User: The target is a DUF3617 domain-containing protein from Alcanivorax.

Target sequence: MKASLALFTSLLLLAPIAQAGEMTPGQWNLSVELDAPGIPEQMRKQVQYDCINAKEASDPEAALRNSWKEDNCSAGEIKHSGNTMRWSADCTMPGTKVKTRVTGKMVLHDSKHYTSEMTMSGNNHSMKTRIDGKWAGSECTE

Starting minibinder: VDFSLAKSMSPDEIAAFLEANKDEPFSLKVRQLIAVIKNLIADKRTHFGSKKVFSRVIYQYVAELDKVYQEELAEANS

Modelled complex:
Amino acid sequence: MKASLALFTSLLLLAPIAQAGEMTPGQWNLSVELDAPGIPEQMRKQVQYDCINAKEASDPEAALRNSWKEDNCSAGEIKHSGNTMRWSADCTMPGTKVKTRVTGKMVLHDSKHYTSEMTMSGNNHSMKTRIDGKWAGSECTE
Amino acid sequence: VDFSLAKSMSPDEIAAFLEANKDEPFSLKVRQLIAVIKNLIADKRTHFGSKKVFSRVIYQYVAELDKVYQEELAEANS
């Protein structure tokens, strides 16, 4: 009990999660892992790059909510606990009537490192996506 | 069905194209790749700051789908 509480408190102290929504803007290297039936082994893990602007970096929750507005998602919930953001939403695939339930978690370990995972499920299918993101520099490349 | 057409579509157009062809008698392997692509398109929507990343991954899987399907057609015709 005391060790678990101290560990939890130490994580909050070491990662000043009062800035929990703050990422460093710039280019991020992402290790992306996909887990679903039919994924070729050579395509299961990929390295990708992402450019995160100052607005997104300062408020990841708002960035996520804005993405949902663009992508026809409803019933979205976002909850914060320390360095962890959790979400759930129901989304309709564009141009179809197909609905998916998405649930996700992001842990912002510090301003230059996050991990996330998401599960999507609906109509006889599910997929998990895991991302390990690390800041690579202040300037984005194309 | 011509999956090479999807290489020039937006992700939303790809989703609609795949759904419009959902009843085609595809092999299990092709159906599973289609399902992965549909889920990648949904996943793109729910990760902040990730639209370009998942667009690139989606197009990689579209290319694999087209390749696998063309290989299956070639085998059926040989």

All structures and binding changes here are computed predictions, not measurements.

Would replacing binder Asp43 with Phe make the binder better? The aspartate, in helix 3, touches target Met118 and hydrogen-bonds to Thr129.

Reply: Probably, yes, and this becomes the working design. The ring lies against target Val102, Met118, Thr119, Met120, Met127, Lys128 and Thr129. This methionine-rich sheet surface likely suits a large nonpolar group better than a charge, which is costly to bury.

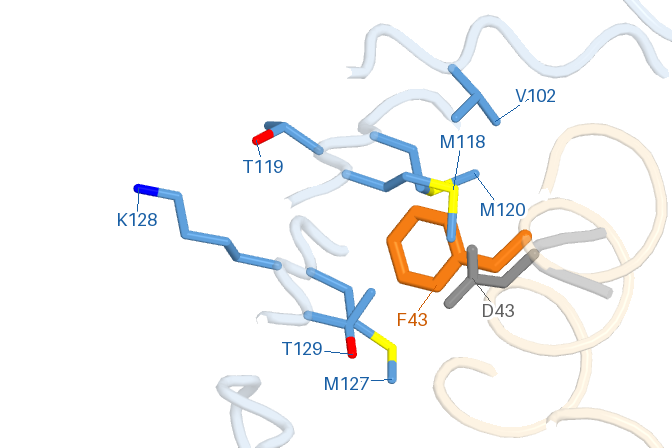
Asp43 to Phe, with the old side chain gray, the new one orange, and target residues including Met118, Met120 and Met127 blue. Dashes in these pictures mark polar contacts in a single prediction; the text goes by what most predictions agree on, which may be fewer bonds.

User: Binder Val36, in helix 3, rests on target Met127. Would Val36 to Ala compromise the predicted hold?

Reply: Yes, it likely would, so valine stays. Alanine only grazes target His125 and Met127, suggesting that valine's extra carbons are needed to fill this space.

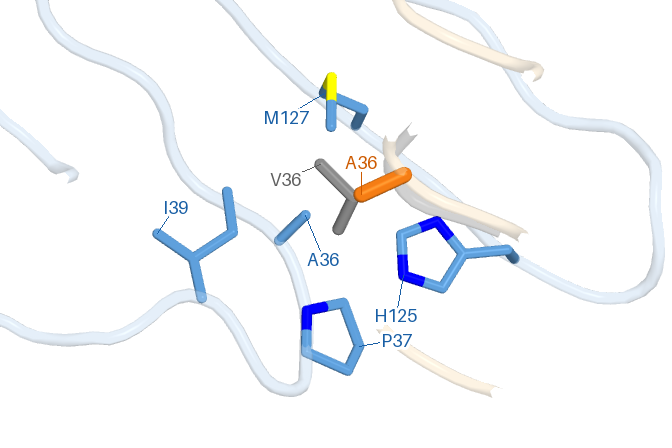
Val36 to Ala, near target Ile39, His125 and Met127.

User: Binder Arg45, also in helix 3, touches target Asp71 and Pro94 and hydrogen-bonds to the Thr92 backbone. Would Arg45 to Lys be worth keeping?

Reply: Yes, predicted binding improves, and lysine joins the working design. It forms a salt bridge with target Asp71 and lies along Cys73 and Cys91. The slimmer side chain may fit this spot better while retaining the positive charge.

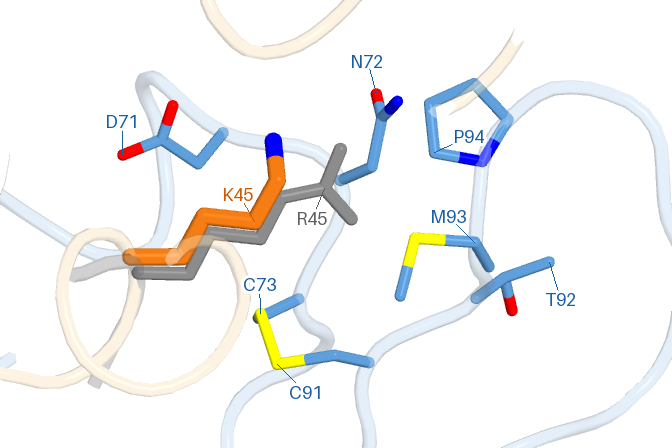
Arg45 to Lys, beside target Asp71, Cys73 and Cys91.

User: Evaluate Ala42 to Glu with Tyr61 to Phe: better, worse or equivalent? Binder Ala42, in helix 3, touches target Met120. Binder Tyr61, in helix 4, contacts target Leu34, Ile39 and Met43, hydrogen-bonding to the Met43 backbone.

Reply: A better binder is predicted, and both replacements carry forward. Glu42 extends to target Met93 and Thr100, while Phe61 gives up the hydrogen bond but keeps its nonpolar neighbors. Either the longer reach or the less polar ring could help; this design cannot separate them.

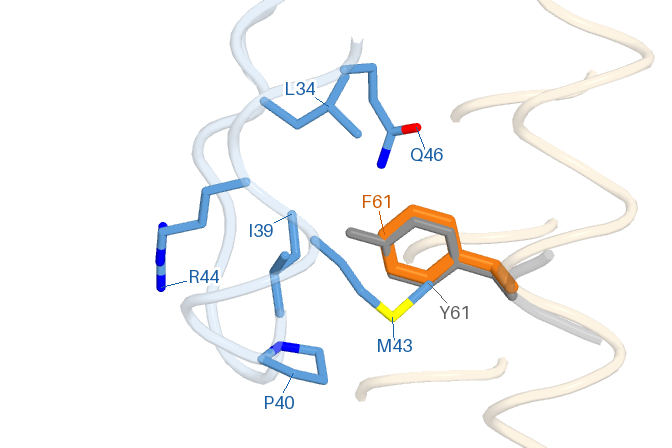
Tyr61 to Phe, among target Leu34, Ile39 and Met43.

User: Binder Glu19, in helix 2, leans on target Thr96. Would Glu19 to Asp improve the binder?

Reply: Probably not; it looks unchanged, and glutamate remains. The shorter aspartate scarcely reaches target Thr96, so that contact seems to contribute little.

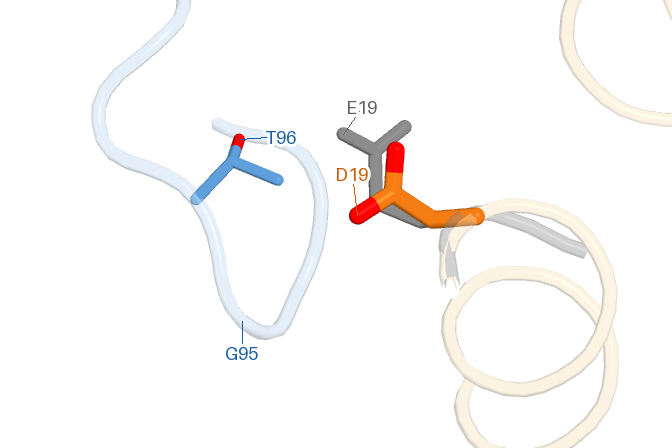
Glu19 to Asp, near target Gly95 and Thr96.

User: In helix 4, binder Val57 touches target Gln48, and binder Glu64 touches target Pro40 and Met43. Would Val57 to Lys with Glu64 to Asp loosen the modelled hold?

Reply: Yes, the prediction is far worse, and neither is kept. Lys57 still meets target Gln48, but Asp64 has no stable contact. The shorter reach at 64 or the new charge at 57 could be responsible, or both.

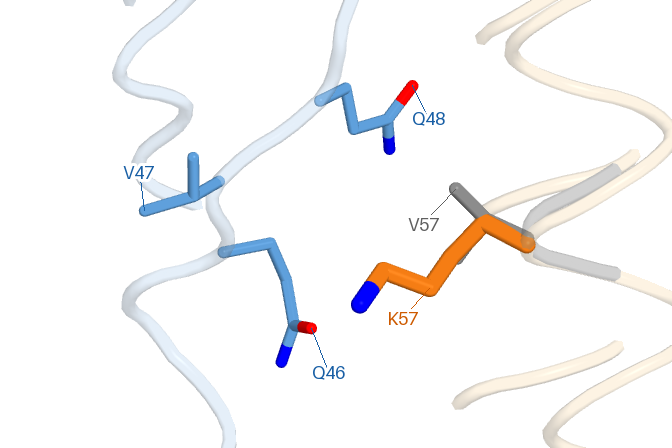
Val57 to Lys, near target Gln46 and Gln48, with the old binder overlaid on the new pose.

User: Binder Phe48, in the loop between helices 3 and 4, nestles among target Met23, Pro60, Leu64, Trp87, Met106 and Tyr114. Is Phe48 to Tyr worth adopting?

Reply: Not especially; predicted binding barely changes, so phenylalanine stays. Tyrosine retains target Met23, Pro60 and Met106 and hydrogen-bonds to the Glu56 backbone. That bond may just offset the lost nonpolar contacts.

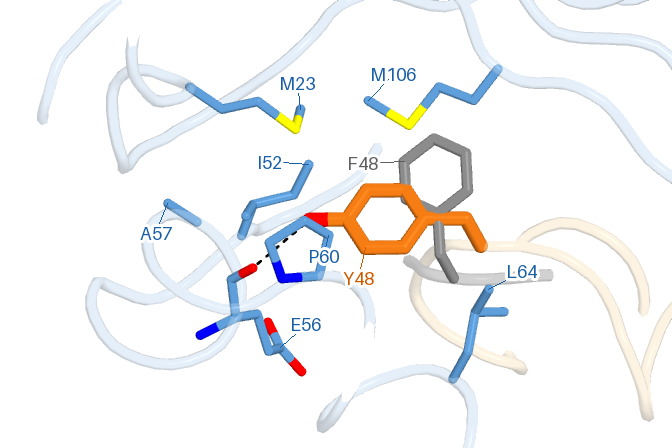
Phe48 to Tyr, with target Met23, Glu56, Pro60 and Met106.

User: Binder Ala35, in helix 3, sits against target His125. Is Ala35 to Ser better, worse or equivalent?

Reply: Equivalent in the prediction, so it is not adopted. Serine only brushes target His125, and its hydroxyl apparently finds no useful partner.

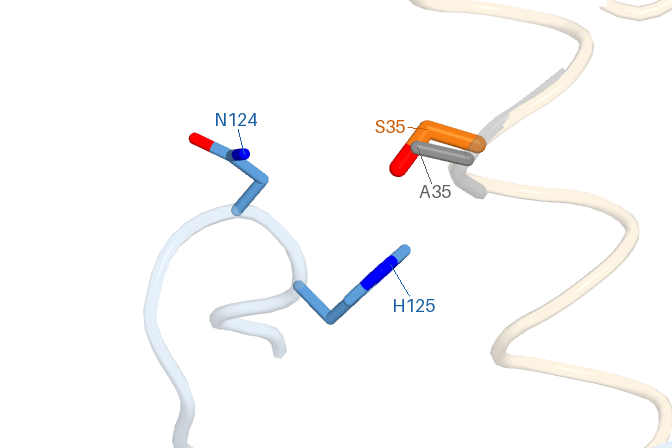
Ala35 to Ser, beside target Asn124 and His125.

User: Would Asn39 to Asp with Val57 to Glu make a better binder? Binder Asn39, in helix 3, touches target Met120 and Met127 and hydrogen-bonds to His125; binder Val57 meets target Gln48.

Reply: Probably not; it looks worse, and both are dropped. Asp39 keeps those contacts and Glu57 adds a hydrogen bond to target Gln48, but binder Val36 and Phe43 lose some packing. Placing charges near nonpolar surface may cost more than the bond returns, though neither replacement can be blamed alone.

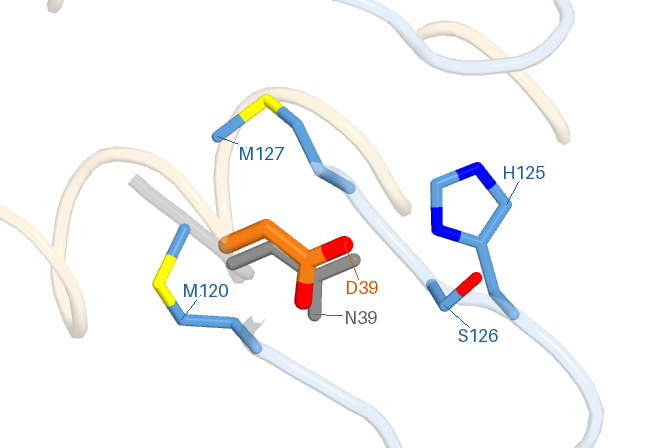
Asn39 to Asp, against target Met120, His125 and Met127.

User: Binder Glu42 contacts target Met93, Thr100 and Met120, and His47 in the binder's loop hydrogen-bonds to target Asp50. Would Glu42 to Ala with His47 to Ser weaken the predicted hold?

Reply: Unlikely; it probably stays the same, and the working design stands. Ala42 keeps only target Met120, Ser47 touches target Met118, and binder Ile41 picks up target Met93. Neither original side chain seems essential, although opposing effects could cancel.

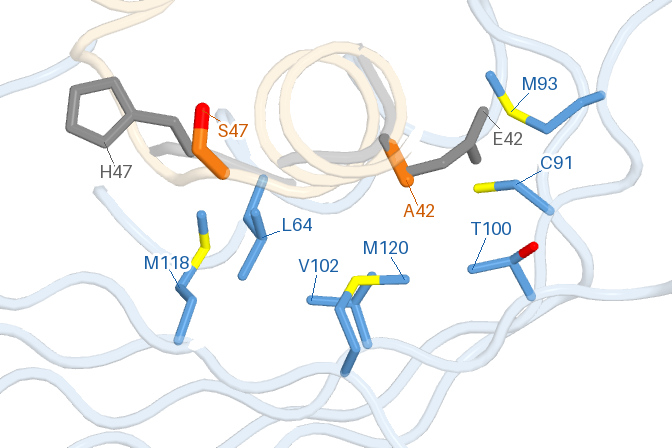
Glu42 to Ala and His47 to Ser, with target Met93, Met118 and Met120.

User: Gly49, in the same binder loop, makes only glancing contact with target Asp50. Would Gly49 to Tyr be worth keeping?

Reply: No, predicted binding declines, so glycine stays. Tyrosine reaches target Met23, Ile52 and Tyr114, but binder Phe48 loses its contact with that same methionine and tyrosine. The rings may compete for one surface, or the loop may need glycine's backbone freedom.

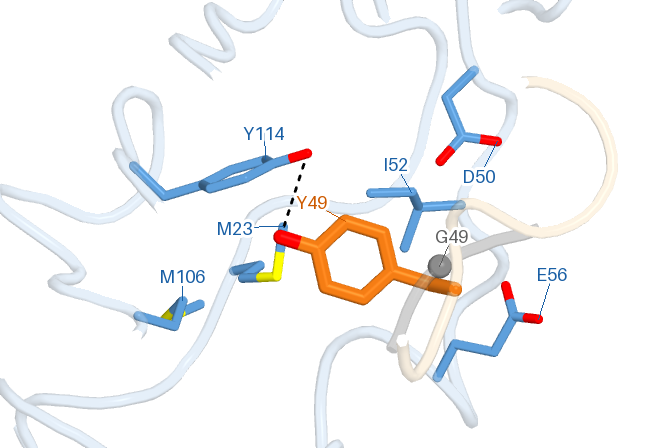
Gly49 to Tyr, near target Met23, Ile52 and Tyr114.

User: Evaluate Phe48 to Met, where the binder's ring occupies the pocket lined by target Met23, Pro60, Leu64, Trp87, Met106 and Tyr114.

Reply: The two are predicted to be equivalent, and phenylalanine is retained. Methionine touches only target Met23, Pro60 and Met106, as tyrosine does. A bulky, largely nonpolar side chain covering that part of the pocket may be enough.

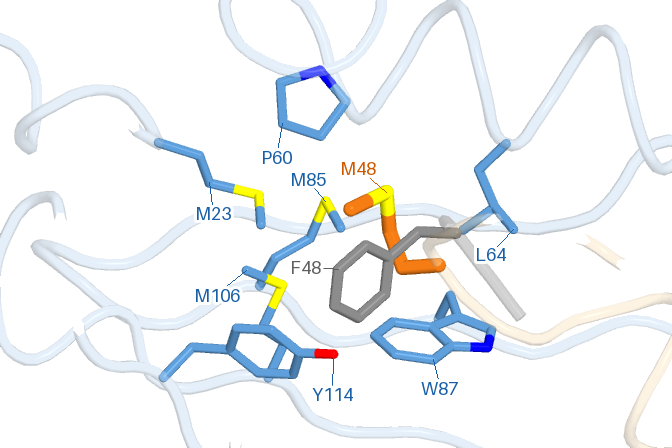
Phe48 to Met, among target Met23, Pro60, Trp87 and Met106.

User: Would Glu42 to Ile improve the binder? The glutamate lies against target Met93, Thr100 and Met120.

Reply: Probably not; it looks unchanged and is set aside. Isoleucine touches target Cys91, Met93 and Met120, while binder Lys45 trades hydrogen bonds to target Ser67 and Thr92 for a salt bridge with Asp71. Position 42 appears not to need a charge.

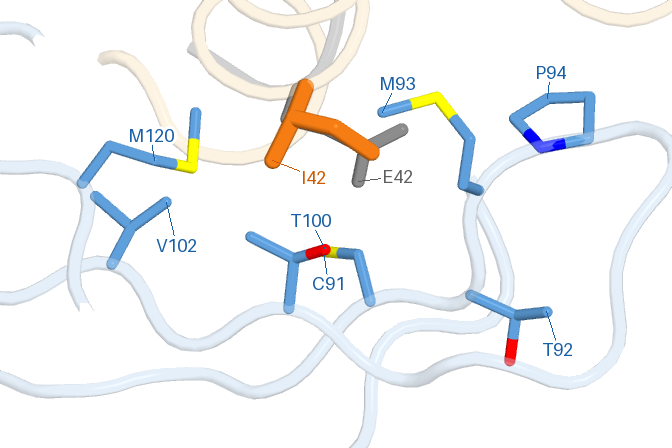
Glu42 to Ile, beside target Cys91, Met93 and Met120.

User: Would Val57 to Leu, at the binder's contact with target Gln48, compromise the computed hold?

Reply: Unlikely; the hold is expected to stay level, and valine remains. Leucine shifts to target Leu34 and Gln46, while binder Phe54 loses target Ile131. A larger nonpolar residue seems to be accommodated without net benefit.

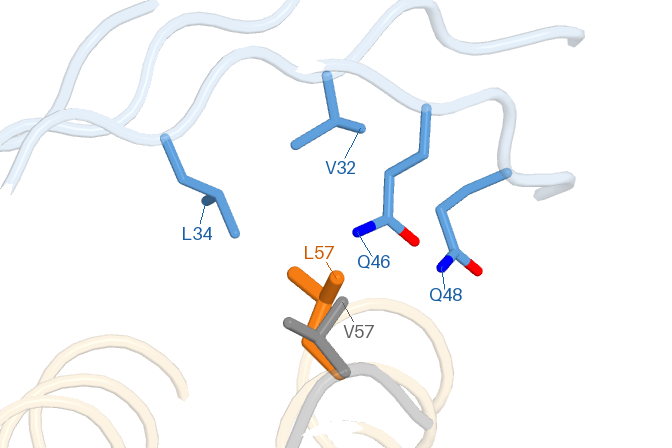
Val57 to Leu, with target Leu34, Gln46 and Gln48.

User: Is Glu19 to His worth adopting, where the binder's glutamate meets target Thr96?

Reply: Not especially; modelled binding hardly moves, so it is left out. Histidine also touches target Thr96. Together with the aspartate result, this suggests a position with little preference for charge or shape.

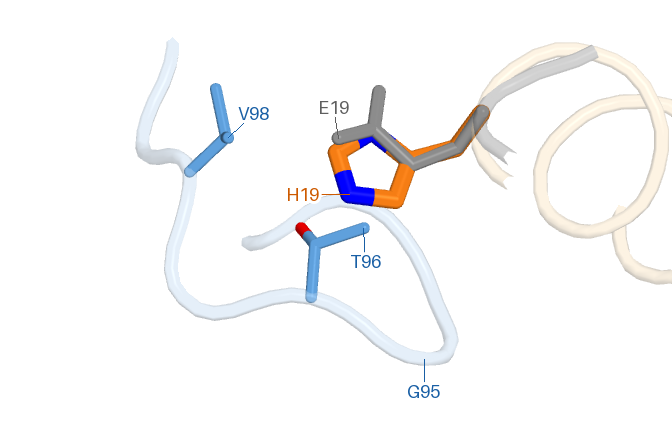
Glu19 to His, near target Thr96 and Val98.

User: How does Ser50 to Ala with Val53 to Ala compare? Ser50, in the binder's loop, makes a backbone hydrogen bond to target Asp50. Binder Val53, in helix 4, contacts target Leu30, Gln48 and Asp50.

Reply: It is predicted to be equivalent, and neither carries forward. Ala50 hardly meets the target, while Ala53 touches target Gln48 and makes a backbone hydrogen bond to Asp50. New contacts from binder Thr46 and His47 may compensate for the trimmed side chains.

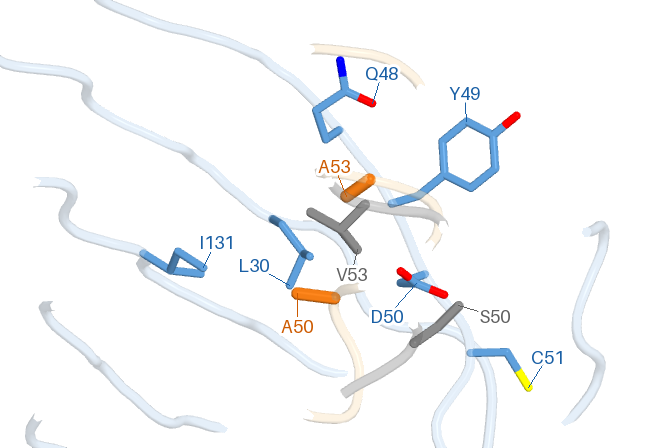
Ser50 to Ala and Val53 to Ala, near target Leu30, Gln48 and Asp50.

User: Binder Lys45 lies along target Asp71, Cys73 and Cys91, hydrogen-bonds to the Thr92 backbone, and bonds through its own backbone to Ser67. Would Lys45 to Ile make the binder better?

Reply: Probably not; it looks far worse, so lysine stays. Isoleucine keeps target Ser67 and Asp71 but loses Cys73, Cys91 and Thr92. A short, branched, uncharged side chain likely lacks both the reach and the polar tip this site favors.

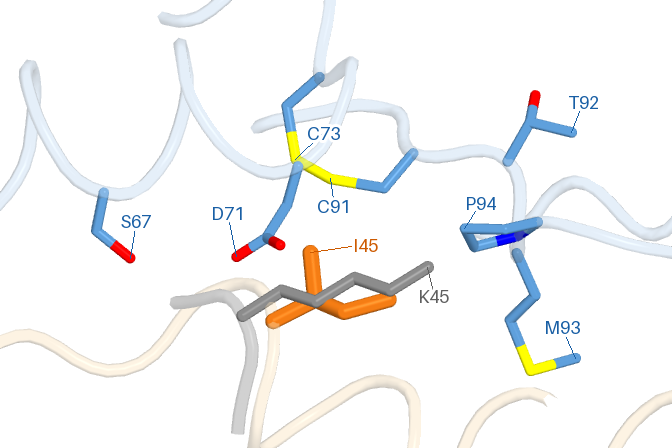
Lys45 to Ile, with target Asp71, Cys73, Cys91 and Thr92.

User: Starting from those same lysine contacts, would Lys45 to Met weaken the predicted hold?

Reply: Yes, it likely would, and the working design keeps lysine. Methionine preserves the contacts with target Ser67, Asp71, Cys73 and Cys91 but cannot donate a hydrogen bond to Thr92. Its unbranched shape may explain why it suffers less than isoleucine, and the missing charged amine why it still trails lysine.

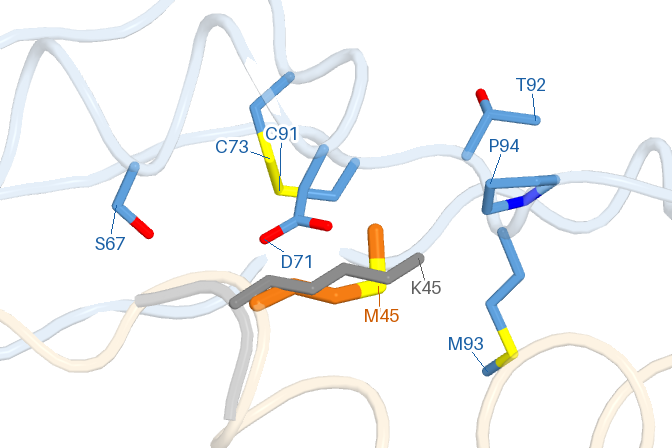
Lys45 to Met, beside target Asp71, Cys73, Cys91 and Thr92.

User: Which design is best overall?

Reply: The one combining Asp43 to Phe, Arg45 to Lys, Ala42 to Glu and Tyr61 to Phe. It is predicted to bind far better than the start, with a confidently modelled interface.

Final sequence: VDFSLAKSMSPDEIAAFLEANKDEPFSLKVRQLIAVIKNLIEFKKTHFGSKKVFSRVIYQFVAELDKVYQEELAEANS

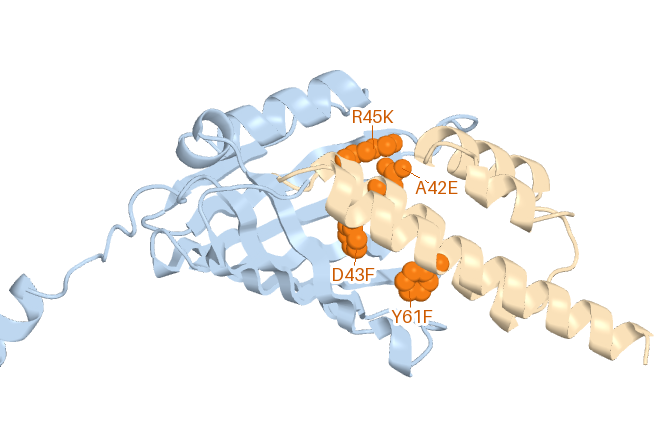
The final complex, with the target pale blue, the binder pale orange, and side chains differing from the start as orange spheres.

User: What does this target want from a binder?

Reply: The predictions favor a largely nonpolar face built from binder helices 3 and 4 and their connecting loop. On helix 3, they favor Phe43 over the target's methionine-rich sheet, valine's bulk at 36, and Lys45, whose slender chain and amine lie by target Asp71 and Thr92. In the loop, they favor glycine at 49 and accept Phe, Tyr or Met at 48. Binder Phe61 covers target Leu34, Ile39 and Met43, though its advantage appears only alongside Glu42. Binder positions 19, 35 and 42 look tolerant, and 57 takes Val or Leu.

The predictions argue against Asp at 43, Ala at 36, Tyr at 49, and Arg, Met or especially Ile at 45. They also disfavor Lys57 paired with Asp64 and Glu57 paired with Asp39, so the cautious choice keeps binder Asn39, Glu64 and a nonpolar residue at 57.